# Mutations in a Minibinder Against a CdiI Immunity Protein Domain

The starting design was a 73-residue minibinder that rested its second and third helices on a helical surface of its target, a CdiI immunity protein domain-containing protein.

Target sequence, possibly a single domain of that protein: MPVQKYKKYYTLMFDQNKELFDHFAKIHHGYQADPSAWSDQFHQVGQDIKDVMRDWERRLCSGTERGHYAQYSSKLAEKFWLEIKQEFPLIDEVGLIKKQLAHSRLLKK

Starting design: NKDEREAKILKKILIIMIKIAIKIVKKAKGPKSDIFIRHLKFLLKDVKSTDDLKELKMEKTVLMGIIQDIKAQ

Predicted complex (target, then binder):
């Protein structure tokens, strides 16, 4: 069965940045278990991770613009981020300060 | 010294716990098993190359996080 484009792009992104993503996976688990002890590493490495993720999202969406379907590109981006959140469910917390995190977690209830 | 002895003990315990966790995840065959195995294998290599007590305590926290996620799956 052929692999969907957003899954292919997730795999390529991970494989080309494997050391960074393996390192962040460790930090992400630490942050889930003890946020105060891991917060600095989570936000610092997490910024680098988000930059890579945004670059690959752009690559994914640029490849689909030929069909003139903006709705199709938006759907691909959405599925790409859902794939990311399977492995990194707290990725949206990167860059948020304590006050923003409390507010964000209340809205996500 | 005391810290070196504590680190040696903690390192041995973590290696055993990680190996057991990998076996459990392989048997369970849950939807995220491949992700957990990759994370556990990376952690195992990291623990094996670490002799510092502070780092090993941080590795323990990481392992607890992985175990919590396995249970929540």
């Amino acid at each position: 069965m052929p692999v969907q484009k957003y899954k292919k792009y997730y795999t390529l992104m991970f494989d080309q940045n494997k050391e960074l993503f393996d390192h962040f996976a460790k930090i992400h688990h630490g942050y889930q278990a003890d946020p105060s002890a891991w917060s600095d590493q989570f936000h610092q490495v997490g910024q680098d991770i988000k930059d890579v993720m945004r670059d690959w999202e752009r690559r994914l969406c640029s490849g689909t613009e030929r069909g003139h379907y903006a709705q199709y590109s938006s759907k691909l981006a959405e599925k790409f981020w859902l794939e990311i959140k399977q492995e990194f469910p707290l990725i949206d917390e990167v860059g948020l300060i304590k006050k923003q995190l409390a507010h964000s977690r209340l809205l996500k209830k | 010294n005391k810290d070196e002895r504590e680190a040696k003990i903690l390192k041995k315990i973590l290696i055993i716990m990680i190996k057991i966790a990998i076996k459990i995840v392989k048997k369970a065959k849950g939807p995220k098993s491949d992700i957990f195995i990759r994370h556990l294998k990376f952690l195992l290599k990291d623990v094996k190359s670490t002799d510092d007590l502070k780092e090993l305590k941080m590795e323990k926290t990481v392992l607890m996080g992985i175990i919590q996620d396995i249970k929540a799956q």

From the binder's second helix, I35, R38 and H39 converged on target E87, with R38 also reaching target F14, and H39 reaching target A25 and H29. Binder F42 lay against target D22, while binder D46 and E59 formed salt bridges with target K26. Along the third helix, M58 met target W38, V62 met target K26 and W38, and I66 and D69 met target H29.

All structures and effects on binding are computed estimates, presumably reasonable but never measured.

## 1. Position 32

The variant with K to N at position 32 showed a predicted loss in affinity, so the starting design remained the running best. This binder loop residue only grazed target Q86, whether lysine or asparagine, and the contacts did not explain the loss.

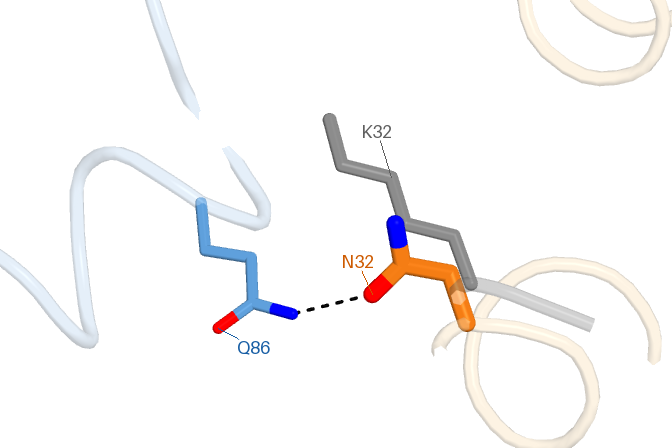
K to N at position 32 beside target Q86, with the old side chain in gray, the new one in orange and the target's residues in blue. These views use one predicted model apiece and draw its polar contacts as dashes; the text follows the consensus of the predictions, so the two can differ.

## 2. Positions 38 and 66

Under R to E at position 38 and I to V at position 66, interaction with the target was predicted to be strongly disfavoured. The binder could not be placed reliably. Glutamate put a negative charge where arginine had paired with target E87, and valine shortened the side chain facing target H29. Charge repulsion was a plausible cause, although the mutations were not tested separately.

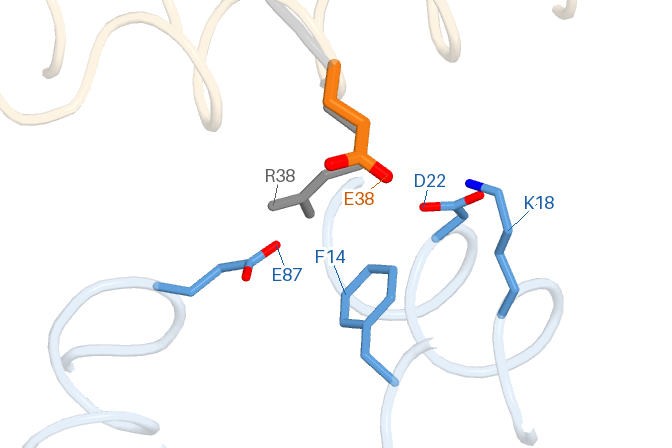
R to E at position 38, laid onto the earlier pose, with target F14, K18, D22 and E87.

## 3. Position 42

With F to I at position 42, the target was predicted to be engaged about as well as by the running best. Isoleucine kept the contact with target D22, suggesting that an aromatic ring was not required. Binder I35 gained contact with target Q86 and binder D69 a hydrogen bond to target Q32, but the mutation was not kept.

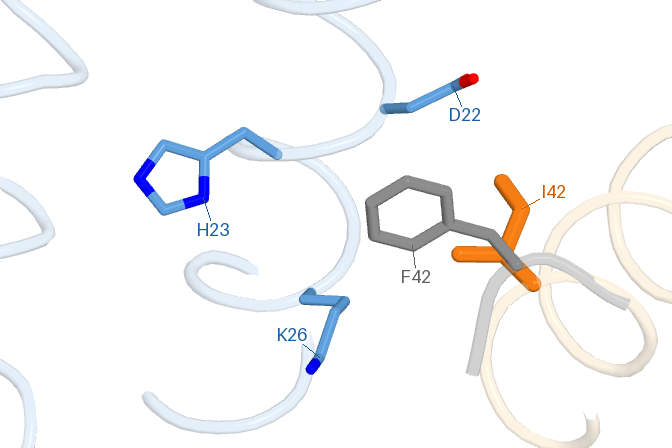
F to I at position 42, with target D22, H23 and K26.

## 4. Positions 39 and 59

Under H to N at position 39 and E to Q at position 59, predicted binding was far worse, and no dependable pose emerged. The histidine had hydrogen-bonded to target H29 and E87 while resting against A25, and the glutamate had paired with target K26. Losing the ring, the charge or both could have been responsible.

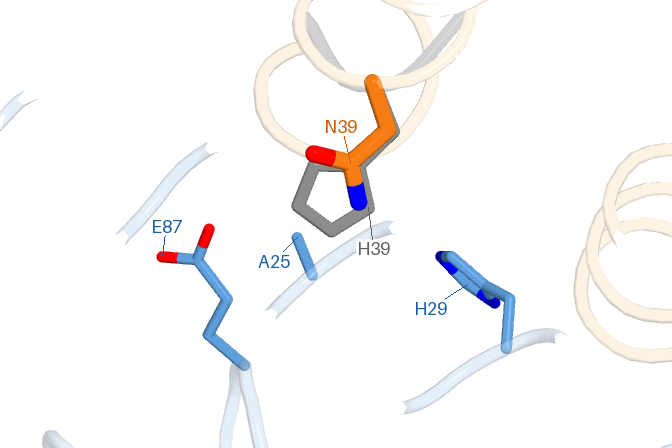
H to N at position 39, laid onto the earlier pose, with target A25, H29 and E87.

## 5. Position 69

Computed against the running best, D to S at position 69 was positive for binding and was carried forward. Aspartate had hydrogen-bonded to target H29, whereas serine bonded to target Q32, and binder K32 now settled against target Q86. The smaller, neutral residue may have let the binder seat more comfortably.

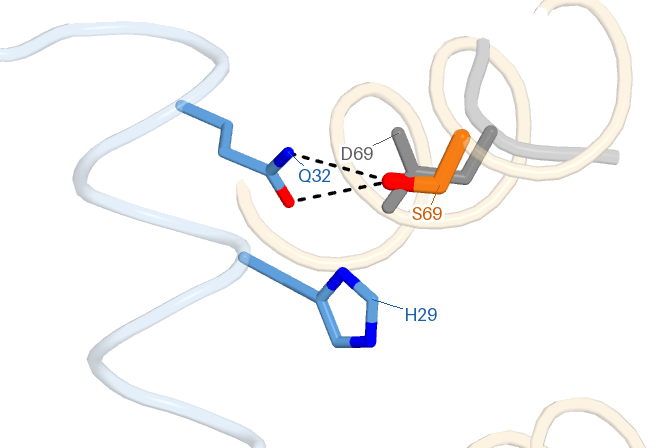
D to S at position 69, with target H29 and Q32.

## 6. Positions 32 and 59

The variant with K to L at position 32 and E to M at position 59 showed a large predicted loss in affinity. Its placement on the target was uncertain. In the running best, the lysine hydrogen-bonded to the backbone of target Q86 and the glutamate paired with target K26. Neither hydrophobic side chain could supply such interactions, though their shares of the loss were unknown.

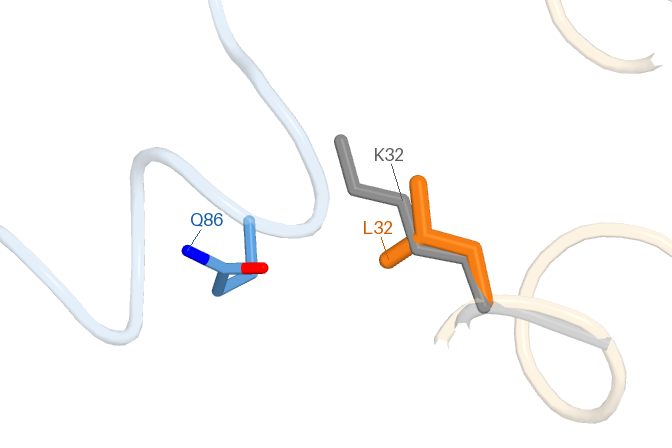
K to L at position 32, laid onto the earlier pose, with target Q86.

## 7. Position 58

Under M to K at position 58, interaction with the target was predicted to be favoured, and this design became the running best. Both side chains lay against target W38, so the contacts alone did not explain the gain. Lysine may have suited the site by keeping a long aliphatic chain while bringing a positive charge near the electron-rich indole ring.

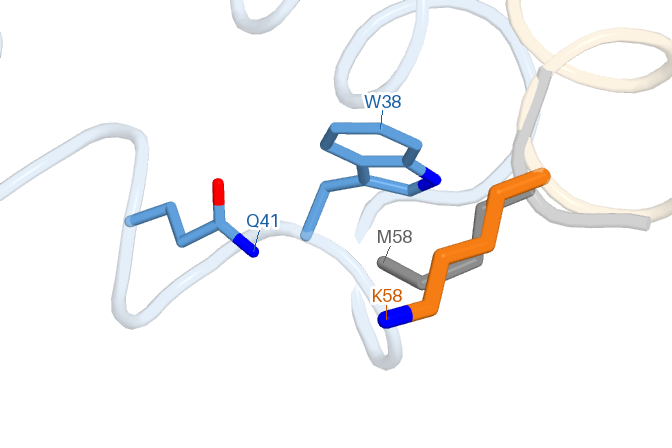
M to K at position 58, with target W38 and Q41.

## 8. Position 68

With Q to F at position 68, modelled engagement of the target roughly matched that of the running best, and glutamine was retained. It had only skimmed target Q32 and A33, and phenylalanine found no consistent partner. The position probably lay too near the rim for added hydrophobic surface to help.

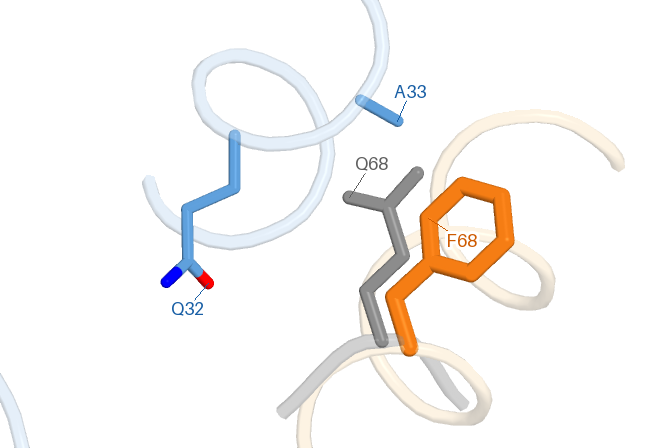
Q to F at position 68, with target Q32 and A33.

## 9. Positions 35 and 64

Under I to K at position 35 and M to D at position 64, computed binding was far worse. Lysine kept isoleucine's contact with target E87 but not Q86, and aspartate lost methionine's faint contact with target A33.

The disturbance spread across the interface. Binder R38 switched its salt bridge from target E87 to D22, and binder K32 and H39 no longer packed against target Q86 and H29, respectively, although binder F42 gained target K26. The new lysine may have competed with the arginine for target E87, but the aspartate could also have contributed.

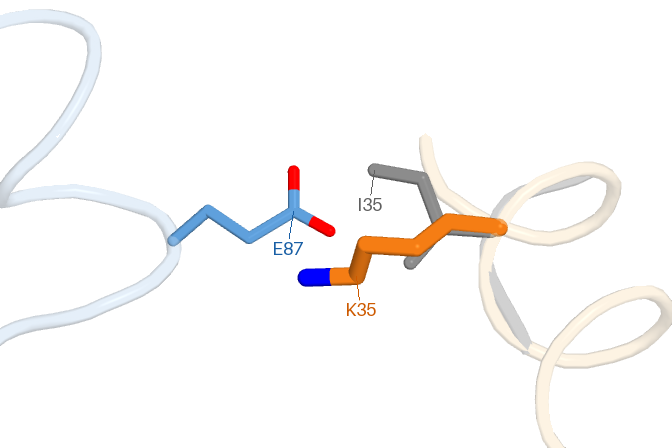
I to K at position 35, with the old binder laid onto the new pose beside target E87.

## 10. Positions 38 and 39

Computed against the running best, R to V at position 38 with H to M at position 39 was strongly negative for binding. No convincing bound arrangement was found. These nonpolar replacements could make neither the arginine's salt bridge with target E87 nor the histidine's hydrogen bonds to target H29 and E87, which probably left the second helix poorly anchored.

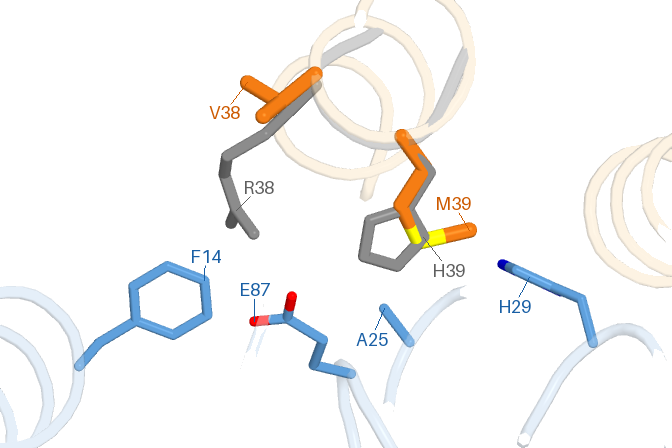
R to V at position 38 and H to M at position 39, laid onto the earlier pose, with target F14, A25, H29 and E87.

## 11. Position 46

The variant with D to W at position 46 showed a large predicted loss in affinity. Tryptophan still reached target K26, but packing replaced the salt bridge. A bulky ring was apparently a poor substitute for a side-chain oxygen that could pair with the lysine's amino group.

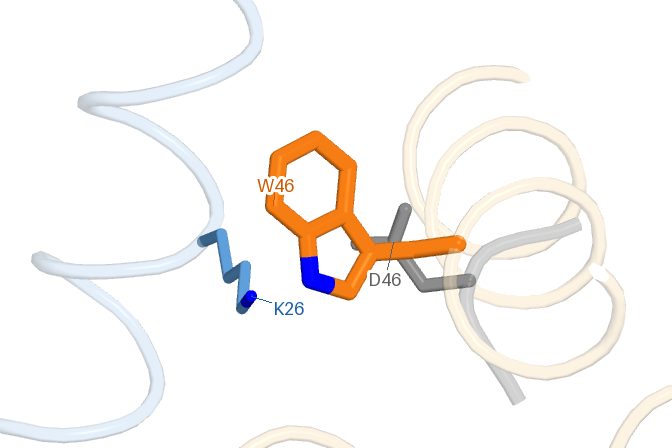
D to W at position 46, with target K26.

## 12. Positions 35 and 58

Under I to Q at position 35 and K to N at position 58, interaction with the target was predicted to be disfavoured. Glutamine stayed against target E87 but lost Q86, while asparagine still met target W38. Both replacements offered less aliphatic surface for packing, and either might have caused the decline.

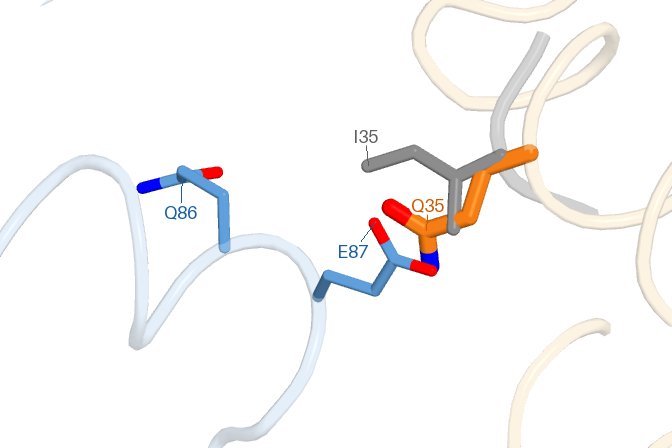
I to Q at position 35, with target Q86 and E87.

## 13. Position 42

With F to Y at position 42, the design was expected to engage the target about as well as the running best, so phenylalanine stayed. Either ring rested on target D22, and the hydroxyl added no new interaction. Together with the isoleucine result, this suggested a site tolerant of different sizeable side chains.

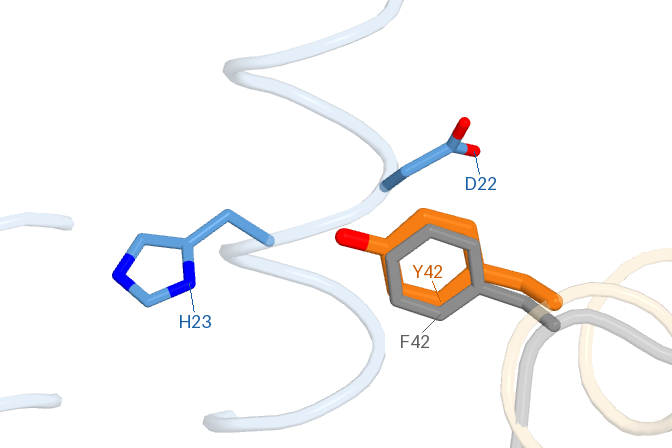
F to Y at position 42, with target D22 and H23.

## 14. Position 38

Under R to L at position 38, predicted binding was far worse, leaving the binder without a well-defined pose. Leucine could in principle have packed against target F14, but it could not form a salt bridge with target E87. This single mutation isolated the arginine's importance, which probably lay in its charge and reach.

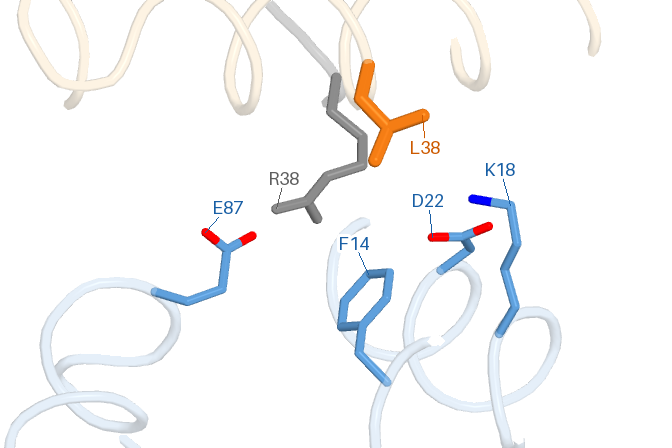
R to L at position 38, laid onto the earlier pose, with target F14, K18, D22 and E87.

## 15. Positions 46 and 65

Computed against the running best, D to S at position 46 with G to S at position 65 was positive for binding, and both were carried forward. Binder S46 held target K26 through a hydrogen bond in place of the salt bridge. Where glycine had hardly reached the target, binder S65 nestled against target H29 and hydrogen-bonded to its backbone and side chain.

Binder F42 also gained contact with target H23 and K26, while binder S69 lost its bond to target Q32. The new hold on target H29 offered a plausible explanation, but neither mutation was tested alone.

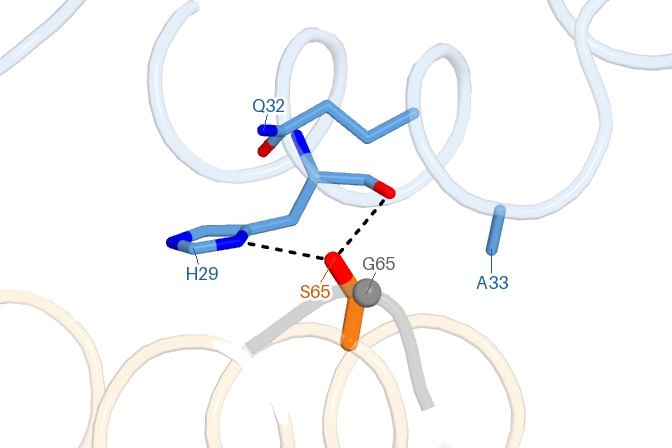
G to S at position 65, with target H29, Q32 and A33.

## 16. Position 65

The variant with S to V at position 65 showed a large predicted loss in affinity. Valine pressed against target H29, Q32 and A33 but gave up serine's hydrogen bonds. Binder V62 gained contact with target H29, and binder K32 lost its packing against target Q86. The wider contact apparently could not compensate for the missing hydroxyl, and the branched side chain may have crowded the site.

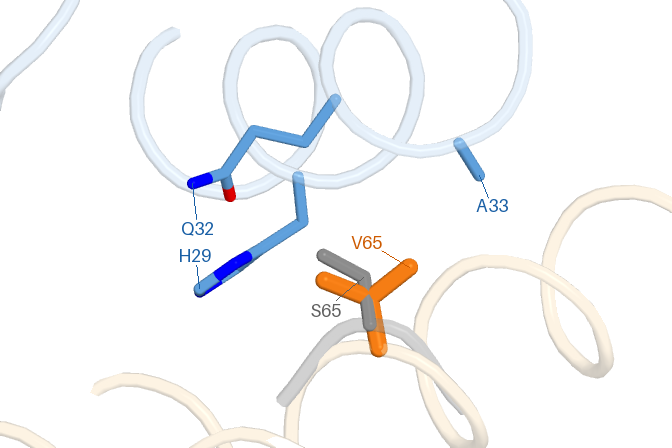
S to V at position 65, with target H29, Q32 and A33.

## 17. Position 46

With S to E at position 46, the target was predicted to be engaged about as well as by the running best, and serine was retained. Glutamate restored a salt bridge with target K26 to no clear benefit, suggesting that a neutral hydrogen bond served about equally well.

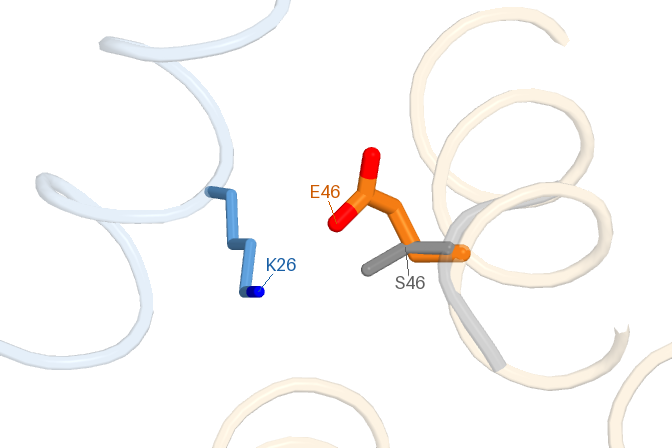
S to E at position 46, with target K26.

## 18. Positions 38 and 58

Under R to Q at position 38 and K to D at position 58, modelled binding was far worse, and the complex had no reliable arrangement. Glutamine lacked the charge that had paired with target E87, while aspartate put a short, negative side chain where lysine had lain against target W38. Design 14 suggested that losing the arginine might have sufficed, but the aspartate's effect remained unresolved.

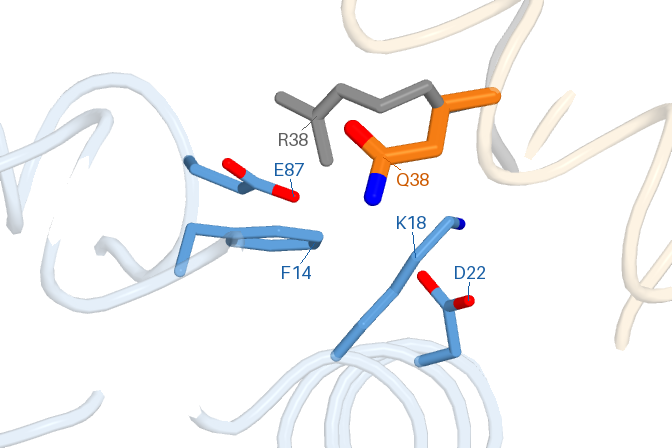
R to Q at position 38, laid onto the earlier pose, with target F14, K18, D22 and E87.

## The final design and the target's preferences

Design 15 was the best overall and was predicted to bind far better than the starting design. It carried D to S at position 46, M to K at position 58, G to S at position 65 and D to S at position 69.

Final design: NKDEREAKILKKILIIMIKIAIKIVKKAKGPKSDIFIRHLKFLLKSVKSTDDLKELKKEKTVLMSIIQSIKAQ

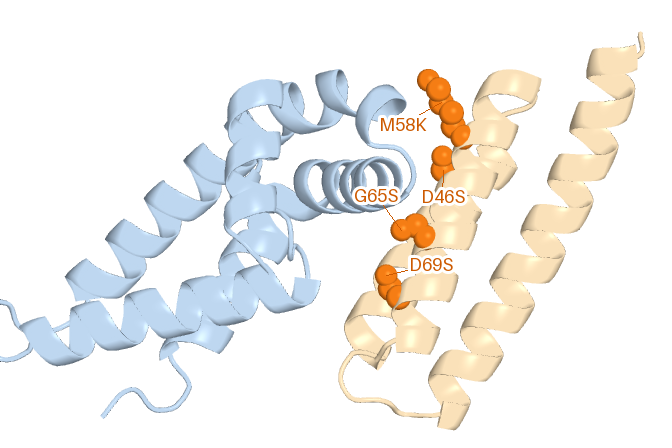
The whole final complex, with the target in pale blue, the binder in pale orange and the side chains that differ from the start as orange spheres.

The predictions favoured a binder that gave polar partners to target E87, H29 and K26. Around target E87, this meant arginine at binder position 38, supported by histidine at 39 and isoleucine at 35, with lysine at 32 reaching target Q86. At target H29, it meant a small, hydrogen-bonding serine at binder position 65, beside isoleucine at 66. Target K26 was served by serine or an acidic residue at binder position 46, together with glutamate at 59. The evidence for positions 35, 39, 59 and 66 came only from paired mutations and was therefore less certain.

Elsewhere on the binder, the predictions preferred lysine to methionine at position 58, which shared target W38 with the unmutated V62, and serine to aspartate at 69. Position 42 accepted phenylalanine, tyrosine or isoleucine, and position 68 gained nothing from an aromatic ring. The clearest changes to avoid were removing the arginine at 38 and trading polar interactions for hydrophobic bulk at 46 or 65.